A lone arginine, in the loop between a glutamate-rich helix and a strand, marks this site on the nucleoid-associated protein MOZ60_01660 from Erysipelotrichaceae. The binder is an antibody Fv, numbered sequentially along each chain. All structures and binding effects here are model predictions, and experiments might show otherwise.

Target sequence: MDFNSILQQAQMMKDNLGKLSEELDERTYTGNNGGKDGVTVVINGRYEVQSVTIGEDLCDKDNREMLQDMILLAFNQASDKAREDREKSLDEATGGLNIPGM

Starting antibody: VH: EVHLVESGGGLVQPGRSLRLSCAASGFNIGDHAMHWVRQAPGKGLEWVSDISGRRGTTGYADSVKGRFTVSRDNAKNSLYLQMNSLRGEDTAIYYCAKRAPVSVENLNRGMDVWGQGTTVTVSS VL: DIQMTQSPILLSASVGDRVTITCRASQSVGNELNWYQQRTNGSPRLLIYAASNLYSGVPSRFSGSGSGTDFTLTINSLQPDDEADYYCQQVTLFDPPTFGAGTRLEIK

Here is the predicted structure of the unmutated complex.
């Protein structure tokens, strides 16, 4: 494999990883705690919250600590999904190679 | 209601320039990948250009690279296509289209909203 | 670029028929293939995404199948309003999205 071929492959990989990173930034991920009557958090791959849905019965001052815990768990679930999807997608695109700066 | 309206088409001579506009309503154009797709008379669909959501990364078909520039103005909620050095083979109806939202559960990369198109005719 | 080959170019059928349209990619596109309908003087309309998923508001007589390089759009119980041109499109992330040349469906 000559030097120019290696440079072209590296540039193509960099370009493709940029496209993939940009799509991953825009994908959405949903975390939930407590089912349909609980808390649902939707984030994007930039970890920006897109929506929070809270079950009506949770909106009682007696539920404050439980609601706080449910929000944390729902957000952390969405965040874990985003992190896992990014890792899996980048591994698939690179064939398992680690690319500096990615 | 989500809607796209193209404008700016017309009759132009080869070598001239034309700027197409696409006005969006019902969604924020800067949050979605947007596309230009053209269709020559009696022919099929041809992808021309796209611009990504927030980063604004652009792409072009080889047939228009260096001659066409896609851009958008988020304040006007509008997409543009600047077409320079026009050729006869650029004669077509030009559509703008919005890519569907993508979730990890539903990887829909389809163009789910299309405008009615604007006609560009390049003729001596 | 990935080339998309559709067949047939022209298809003539009667109301109530079942018709199939095929699309072949020059290399694997996984399931990242869409189908569009375009009626005379109309804009394209998304029918099927990700090879087999019916887009919202599309009648259930439309279905898609296939993966890799070979894909099929099926219309069951053909209706008069199905007279149109049909296009496949690959949307793999790393390549320019390309369309097939189209299939014209005529109702006898």
């Amino acid at each position: 494999m000559d030097f120019n071929s290696i440079l072209q492959q590296a540039q193509m990989m960099k370009d493709n990883l940029g496209k993939l990173s940009e799509e991953l930034d825009e994908r959405t991920y949903t975390g939930n705690n407590g089912g349909k009557d609980g808390v649902t958090v939707v984030i994007n791959g930039r970890y920006e919250v897109q929506s929070v849905t809270i079950g009506e019965d949770l909106c009682d001052k007696d539920n404050r600590e439980m609601l706080q815990d449910m929000i944390l768990l729902a957000f952390n679930q969405a965040s874990d999904k985003a992190r896992e999807d990014r890792e899996k997608s980048l591994d698939e695109a690179t064939g398992g190679l680690n690319i500096p700066g990615m | 209601e989500v809607h796209l309206v193209e404008s700016g088409g017309g009759l132009v001579q080869p070598g001239r320039s034309l700027r197409l506009s696409c006005a969006a309503s019902g969604f924020n154009i800067g949050d979605h990948a947007m596309h230009w797709v053209r269709q020559a008379p009696g022919k099929g669909l041809e992808w021309v250009s796209d611009i990504s959501g927030r980063r604004g990364t652009t792409g072009y078909a080889d047939s228009v690279k260096g001659r066409f520039t896609v851009s958008r103005d988020n304040a006007k909620n509008s997409l543009y296509l600047q077409m320079n050095s026009l050729r006869g083979e650029d004669t077509a109806i030009y559509y703008c289209a919005k890519r569907a939202p993508v979730s990890v559960e539903n990887l829909n990369r389809g163009m789910d909203v299309w405008g009615q198109g604007t006609t560009v005719t390049v003729s001596s | 670029d990935i080339q998309m080959t559709q067949s047939p170019i022209l298809l003539s059928a009667s109301v109530g028929d079942r018709v199939t349209i095929t699309c072949r990619a020059s290399q694997s596109v996984g399931n990242e293939l869409n189908w569009y309908q375009q009626r005379t003087n109309g804009s394209p309309r998304l029918l099927i995404y990700a090879a087999s998923n019916l887009y919202s508001g599309v009648p259930s007589r439309f279905s898609g199948s296939g993966s890799g390089t070979d894909f099929t759009l099926t219309i069951n119980s053909l209706q008069p309003d199905d007279e149109a041109d049909y296009y496949c499109q690959q949307v793999t992330l790393f390549d320019p999205p390309t369309f097939g040349a189209g299939t014209r469906l005529e109702i006898k």

That arginine is the target's Arg27. Heavy-chain CDR-H3 lies against it and the strand beginning at Thr28, while CDR-H2 and light-chain CDR-L3 meet the helix. Each trial tests one mutation against the incumbent, the best design so far.

When heavy-chain Gly56 to Asn is modeled in the first trial, the stability of the complex is essentially unaffected. Glycine only grazes the target's Glu22, and asparagine does the same, so the added amide finds no steady partner. The starting design remains the incumbent.

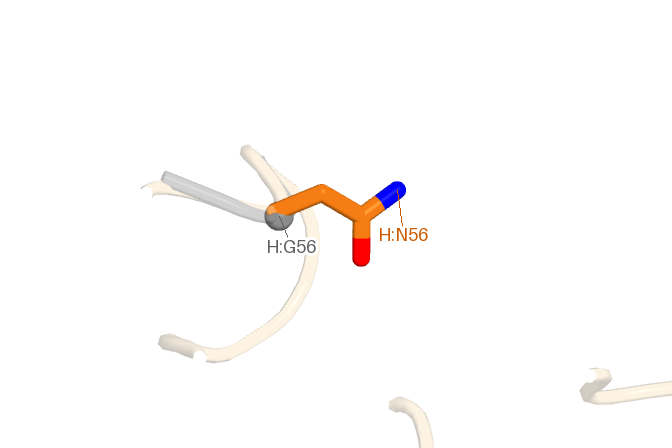
Heavy-chain Gly56 to Asn, with the old side chain gray and the new one orange; target residues, blue in these close-ups, are too distant to appear here. Only one of the repeated predictions is pictured each time, with dashes for its possible hydrogen bonds; the text follows the consensus of the predictions, so the two can differ.

Under heavy-chain Glu105 to Trp, the interface is predicted to become far weaker. The glutamate only brushes the target's Thr28, Thr30 and Lys81, yet the tryptophan variant has no reliable pose. Such light contacts do not explain so large a loss, though a bulky ring may fit poorly where an acid sat near a lysine.

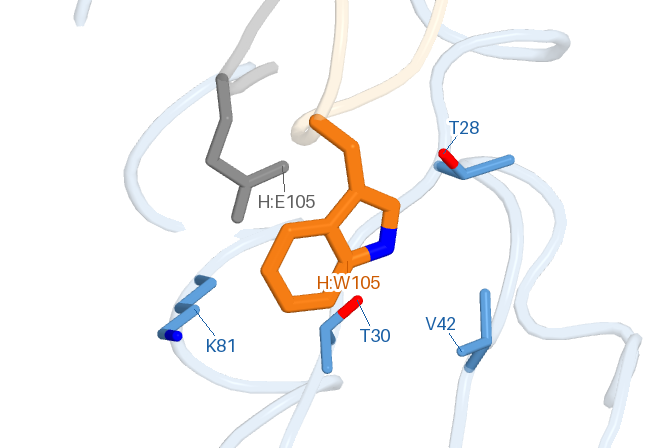
Heavy-chain Glu105 to Trp, laid onto the earlier pose, with the target's Thr28, Thr30, Val42 and Lys81.

Following light-chain Leu93 to Pro, the antibody is expected to bind much more weakly. Leucine rests against Leu20 and Glu23 on the target's helix, and with proline the model cannot place the antibody with confidence. Proline has less reach and restricts the backbone, and either could be responsible.

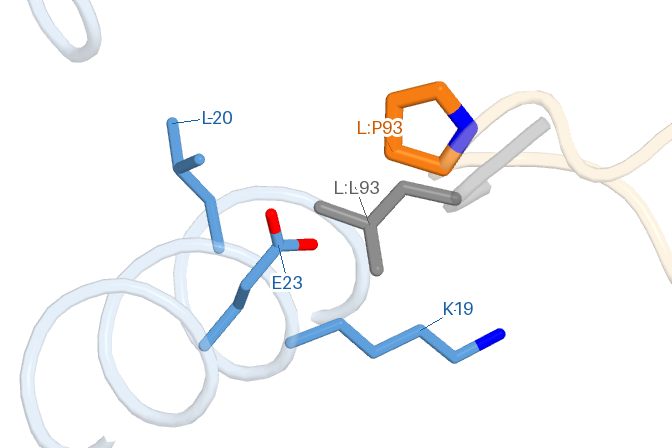
Light-chain Leu93 to Pro, with the target's Lys19, Leu20 and Glu23.

Modeling heavy-chain Arg54 to Leu leaves the complex about as stable as before. Arginine forms a salt bridge with the target's Glu48 but also presses against the like-charged Arg46. Leucine sheds both charge interactions, packs against Asp25, Glu26 and Arg46, and hydrogen-bonds to Glu26 through its backbone.

Elsewhere, heavy-chain Glu105 gains a salt bridge to the target's Lys81, and light-chain Phe94 shifts from the target's Leu20 to Lys19. The gains and losses appear to cancel, and Arg54 stays.

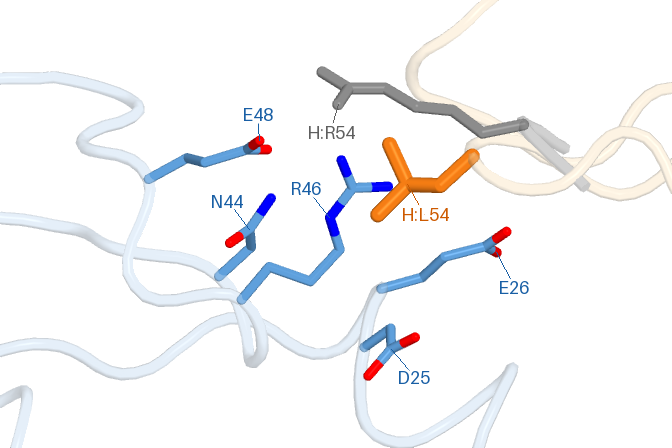
Heavy-chain Arg54 to Leu, with the target's Asp25, Glu26, Asn44, Arg46 and Glu48.

With heavy-chain Arg109 to Leu, the predicted interface weakens sharply. This CDR-H3 arginine pairs with the target's Glu23, despite lying near Arg27, and without it no dependable pose emerges. Leucine offers the carboxylate neither charge nor a hydrogen bond, which probably outweighs any relief from repulsion.

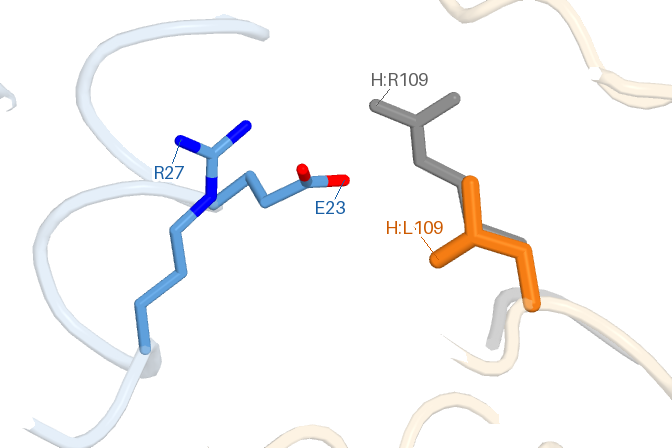
Heavy-chain Arg109 to Leu, laid onto the earlier pose, with the target's Glu23 and Arg27.

After heavy-chain Ser103 to Asp, the antibody is predicted to bind about as strongly as before. Serine makes only glancing contact with the target's Thr28, whereas aspartate hydrogen-bonds to it. Such a bond may do little more than replace one with water, and the mutation is not kept.

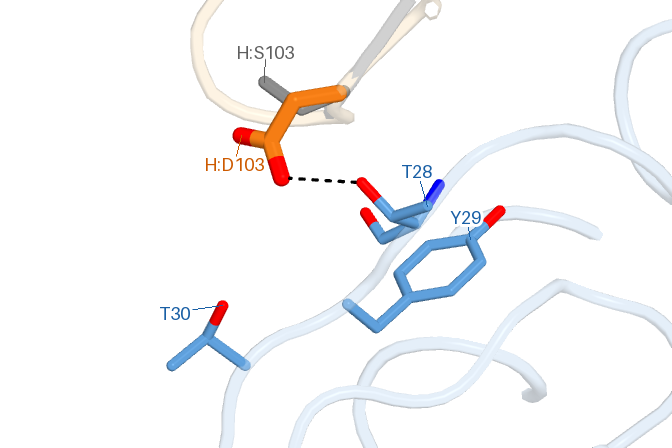
Heavy-chain Ser103 to Asp, with the target's Thr28, Tyr29 and Thr30.

When light-chain Leu93 to Ser is modeled, the complex is severely destabilized. The leucine that covered the target's Leu20 and Glu23 is gone, and the pose again becomes uncertain. Serine lacks proline's backbone restriction, so the likelier cause shared by both is the loss of hydrophobic bulk.

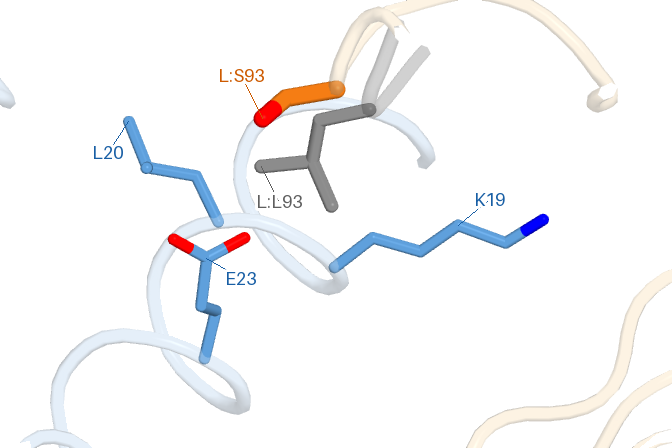
Light-chain Leu93 to Ser, with the target's Lys19, Leu20 and Glu23.

Under heavy-chain Arg55 to Tyr, the interface is expected to become neither stronger nor weaker. Arginine hydrogen-bonds to the target's Ser21, lies against Glu22 and forms a salt bridge with Asp25. Tyrosine packs against Glu22 and Asp25 and hydrogen-bonds to Asp25 and Arg46. With small shifts elsewhere, one set of contacts replaces another to no clear advantage, and the incumbent stands.

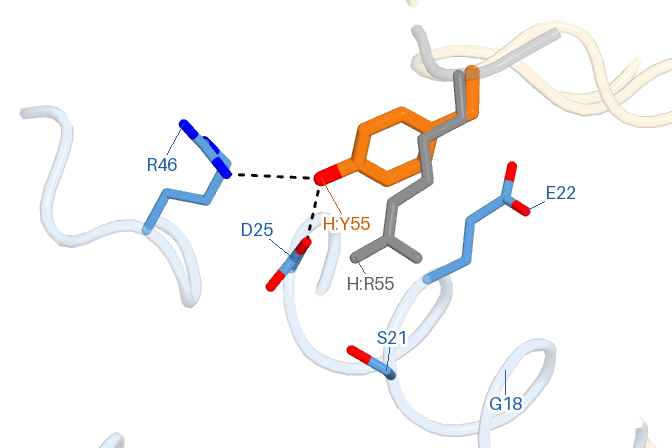
Heavy-chain Arg55 to Tyr, with the target's Ser21, Glu22, Asp25 and Arg46.

Following heavy-chain Arg55 to Ser, predicted binding is about as strong as the incumbent's. Serine retains only the packing against the target's Glu22. The arginine's salt bridge and hydrogen bond therefore seem to be worth little overall, but serine is no improvement and is set aside.

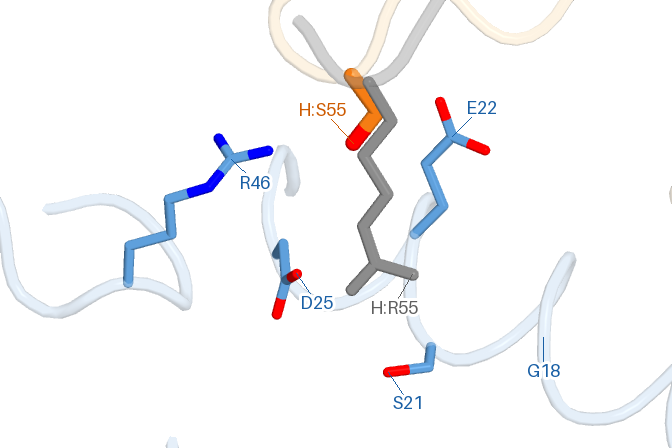
Heavy-chain Arg55 to Ser, with the target's Ser21, Glu22, Asp25 and Arg46.

When heavy-chain Val102 to Ile is modeled, the complex is stabilized. Valine contributes a backbone-to-backbone hydrogen bond with the target's Thr28. Isoleucine preserves it and, one carbon larger, also packs against Glu23 and Arg27. Charged residues have nonpolar stems, and covering these plausibly accounts for the gain. Although heavy-chain Arg55 loses its bond to the target's Ser21, this variant becomes the incumbent.

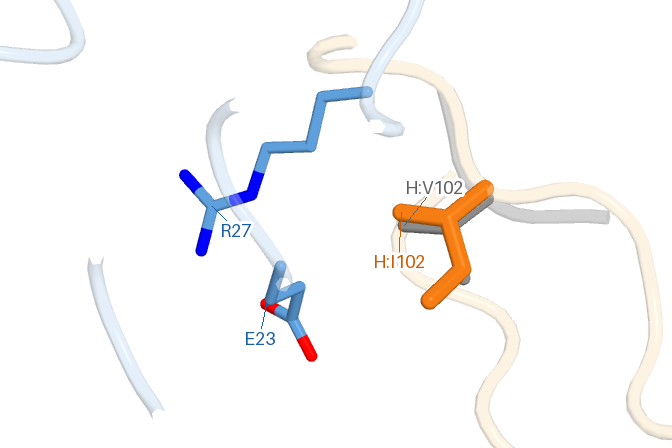
Heavy-chain Val102 to Ile, with the target's Glu23 and Arg27.

Under heavy-chain Arg55 to Gly, the interface is predicted to become stronger. The arginine's contacts with the target's Glu22 and Asp25 disappear, and glycine makes no lasting ones. Nearby, heavy-chain Thr57 trades its hydrogen bond to Glu22 for packing against the target's Lys19 and Glu22, while light-chain Leu93 loses a contact with Lys19.

Glycine may let CDR-H2 settle in a way that arginine, tyrosine and serine do not, although the latter two were tried before Ile102 was present. The new incumbent carries both Ile102 and Gly55.

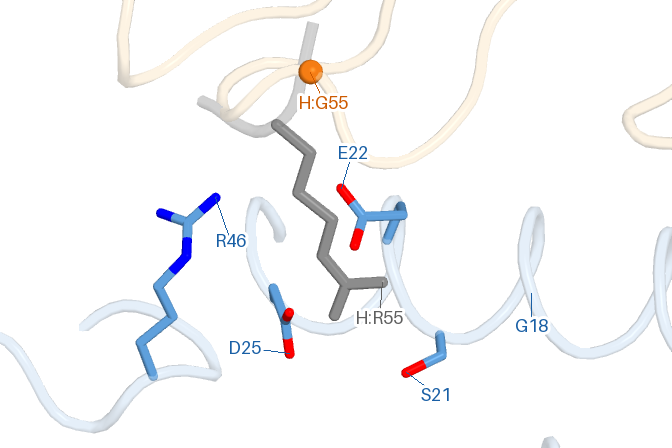
Heavy-chain Arg55 to Gly, with the target's Gly18, Ser21, Glu22, Asp25 and Arg46.

Following heavy-chain Arg54 to Trp, the antibody is expected to bind more weakly. Tryptophan still lies against the target's Arg46 but gives up the salt bridge with Glu48. Heavy-chain Ser52 and Thr57 lose their packing on the helix, though Thr57 regains its hydrogen bond to the target's Glu22. Leucine lost the same salt bridge harmlessly in the starting design, so the larger ring may be nudging the loop out of place.

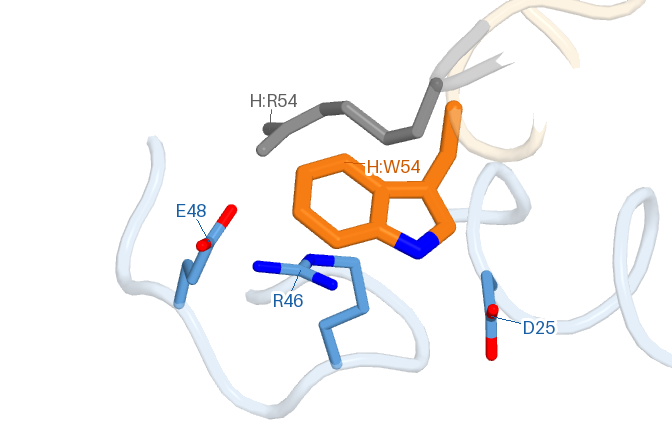
Heavy-chain Arg54 to Trp, with the target's Asp25, Arg46 and Glu48.

Modeling heavy-chain Gly30 to Ser leaves the complex's stability essentially unchanged. Neither residue at this CDR-H1 position stays in touch with the target, so the hydroxyl has little to offer. The incumbent keeps its glycine.

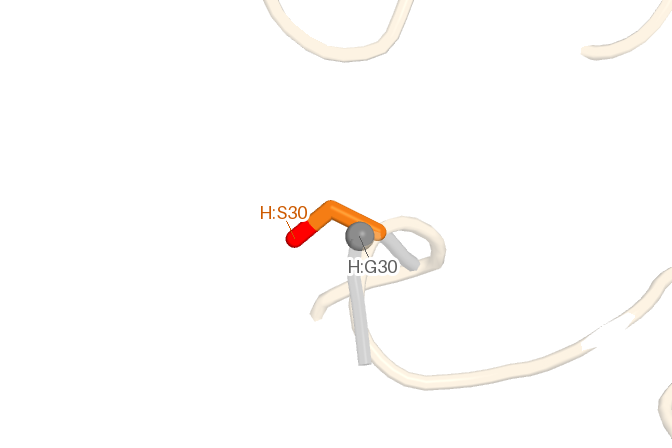
Heavy-chain Gly30 to Ser, with no target residue near enough to be drawn.

With heavy-chain Arg99 to Lys, the predicted interface becomes weaker. In the incumbent, this arginine both packs against the target's Glu26 and forms a salt bridge with it. Lysine pairs with Glu23 instead and leaves Glu26 behind. Since the charge is conserved, arginine's reach and flat guanidinium group seem to matter.

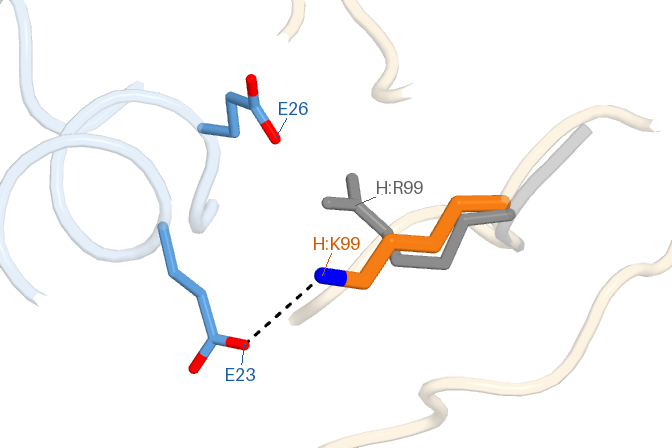
Heavy-chain Arg99 to Lys, with the target's Glu23 and Glu26.

After heavy-chain Arg109 to Tyr, the antibody is predicted to bind less strongly. Tyrosine replaces the salt bridge to the target's Glu23 with packing on it and hydrogen bonds to Glu23 and Arg27. Heavy-chain Arg99 picks up a salt bridge to Glu23, but heavy-chain Ile102 and Thr57 each lose some packing. Tyrosine's polar contacts may explain why it suffers less than leucine did, yet neither matches arginine.

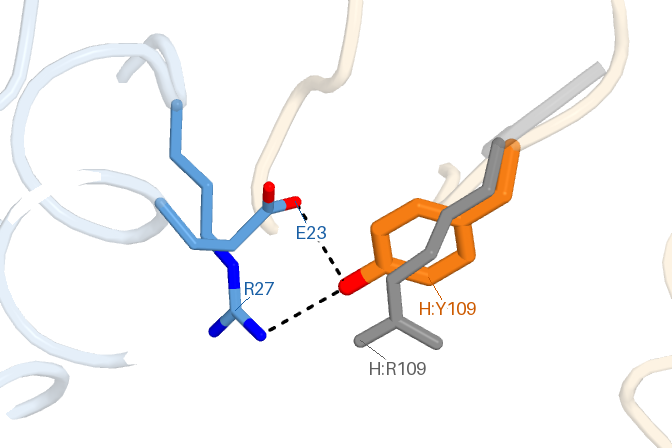
Heavy-chain Arg109 to Tyr, with the target's Glu23 and Arg27.

When heavy-chain Leu107 to Glu is modeled, the complex is destabilized. Leucine lies against the target's Arg27. Glutamate could in principle pair with that arginine, but it makes no persistent contact, and new packing between light-chain Leu93 and the target's Lys19 does not compensate. Nonpolar cover appears to serve this position better than an opposite charge.

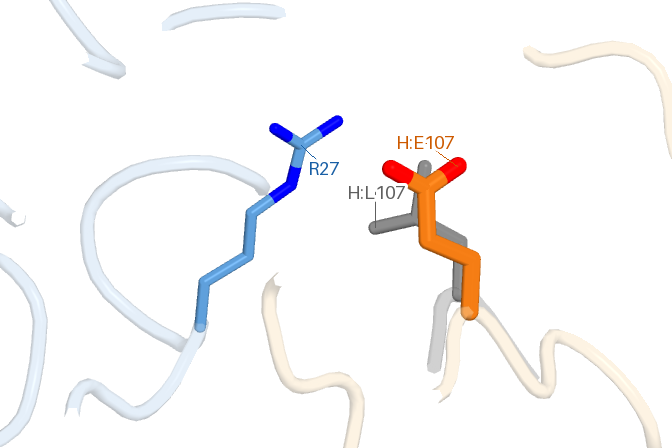
Heavy-chain Leu107 to Glu, with the target's Arg27.

Under light-chain Phe94 to Pro, the interface is expected to become far weaker. Phenylalanine spreads over the target's Asn16 and Leu20, and the proline variant yields no trustworthy pose. The missing ring, a distorted CDR-L3 backbone or both could be the cause.

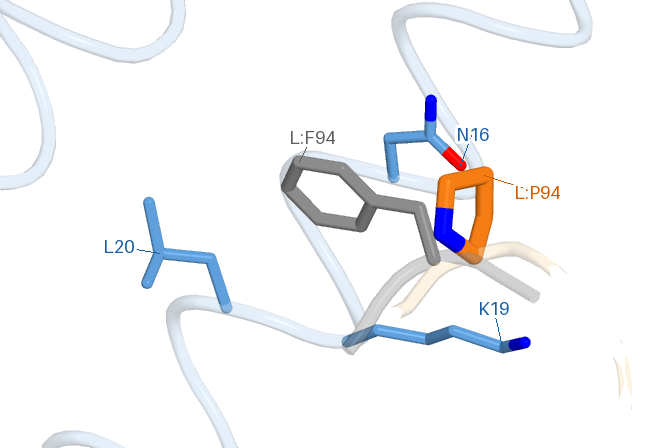
Light-chain Phe94 to Pro, laid onto the earlier pose, with the target's Asn16, Lys19 and Leu20.

The best design overall carries heavy-chain Val102 to Ile and Arg55 to Gly. It is predicted to bind far better than the starting antibody, with a confidently modeled interface.

Final antibody: VH: EVHLVESGGGLVQPGRSLRLSCAASGFNIGDHAMHWVRQAPGKGLEWVSDISGRGGTTGYADSVKGRFTVSRDNAKNSLYLQMNSLRGEDTAIYYCAKRAPISVENLNRGMDVWGQGTTVTVSS VL: DIQMTQSPILLSASVGDRVTITCRASQSVGNELNWYQQRTNGSPRLLIYAASNLYSGVPSRFSGSGSGTDFTLTINSLQPDDEADYYCQQVTLFDPPTFGAGTRLEIK

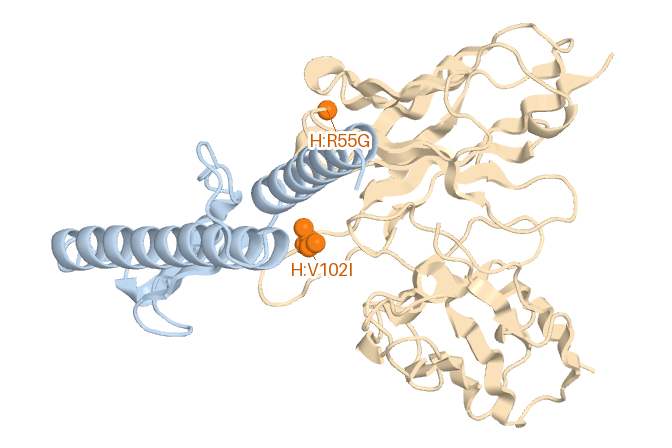
The final complex, with the target pale blue, the antibody pale orange and the side chains that differ from the start as orange spheres.

Against this target, the predictions favor hydrophobic packing combined with well-placed arginines. Light-chain Leu93 and Phe94 cover the target's Leu20 and its neighbors, while heavy-chain Ile102 and Leu107 cover Arg27. Heavy-chain Arg99 and Arg109 pair with the target's Glu26 and Glu23. Heavy-chain Ile102 and Val104 hold the target's Thr28 through backbone hydrogen bonds, and Glu105 beside them reaches the target's Lys81. In CDR-H2, glycine is preferred at position 55, with Ser52 and Thr57 resting on the target's Glu22.

The predictions disfavor proline or serine at light-chain 93 and proline at 94. On the heavy chain, they disfavor tryptophan at 54 or 105, glutamate at 107, lysine at 99, and leucine or tyrosine at 109. The polar substitutions tried at heavy-chain 30, 56 and 103 bring no clear predicted benefit.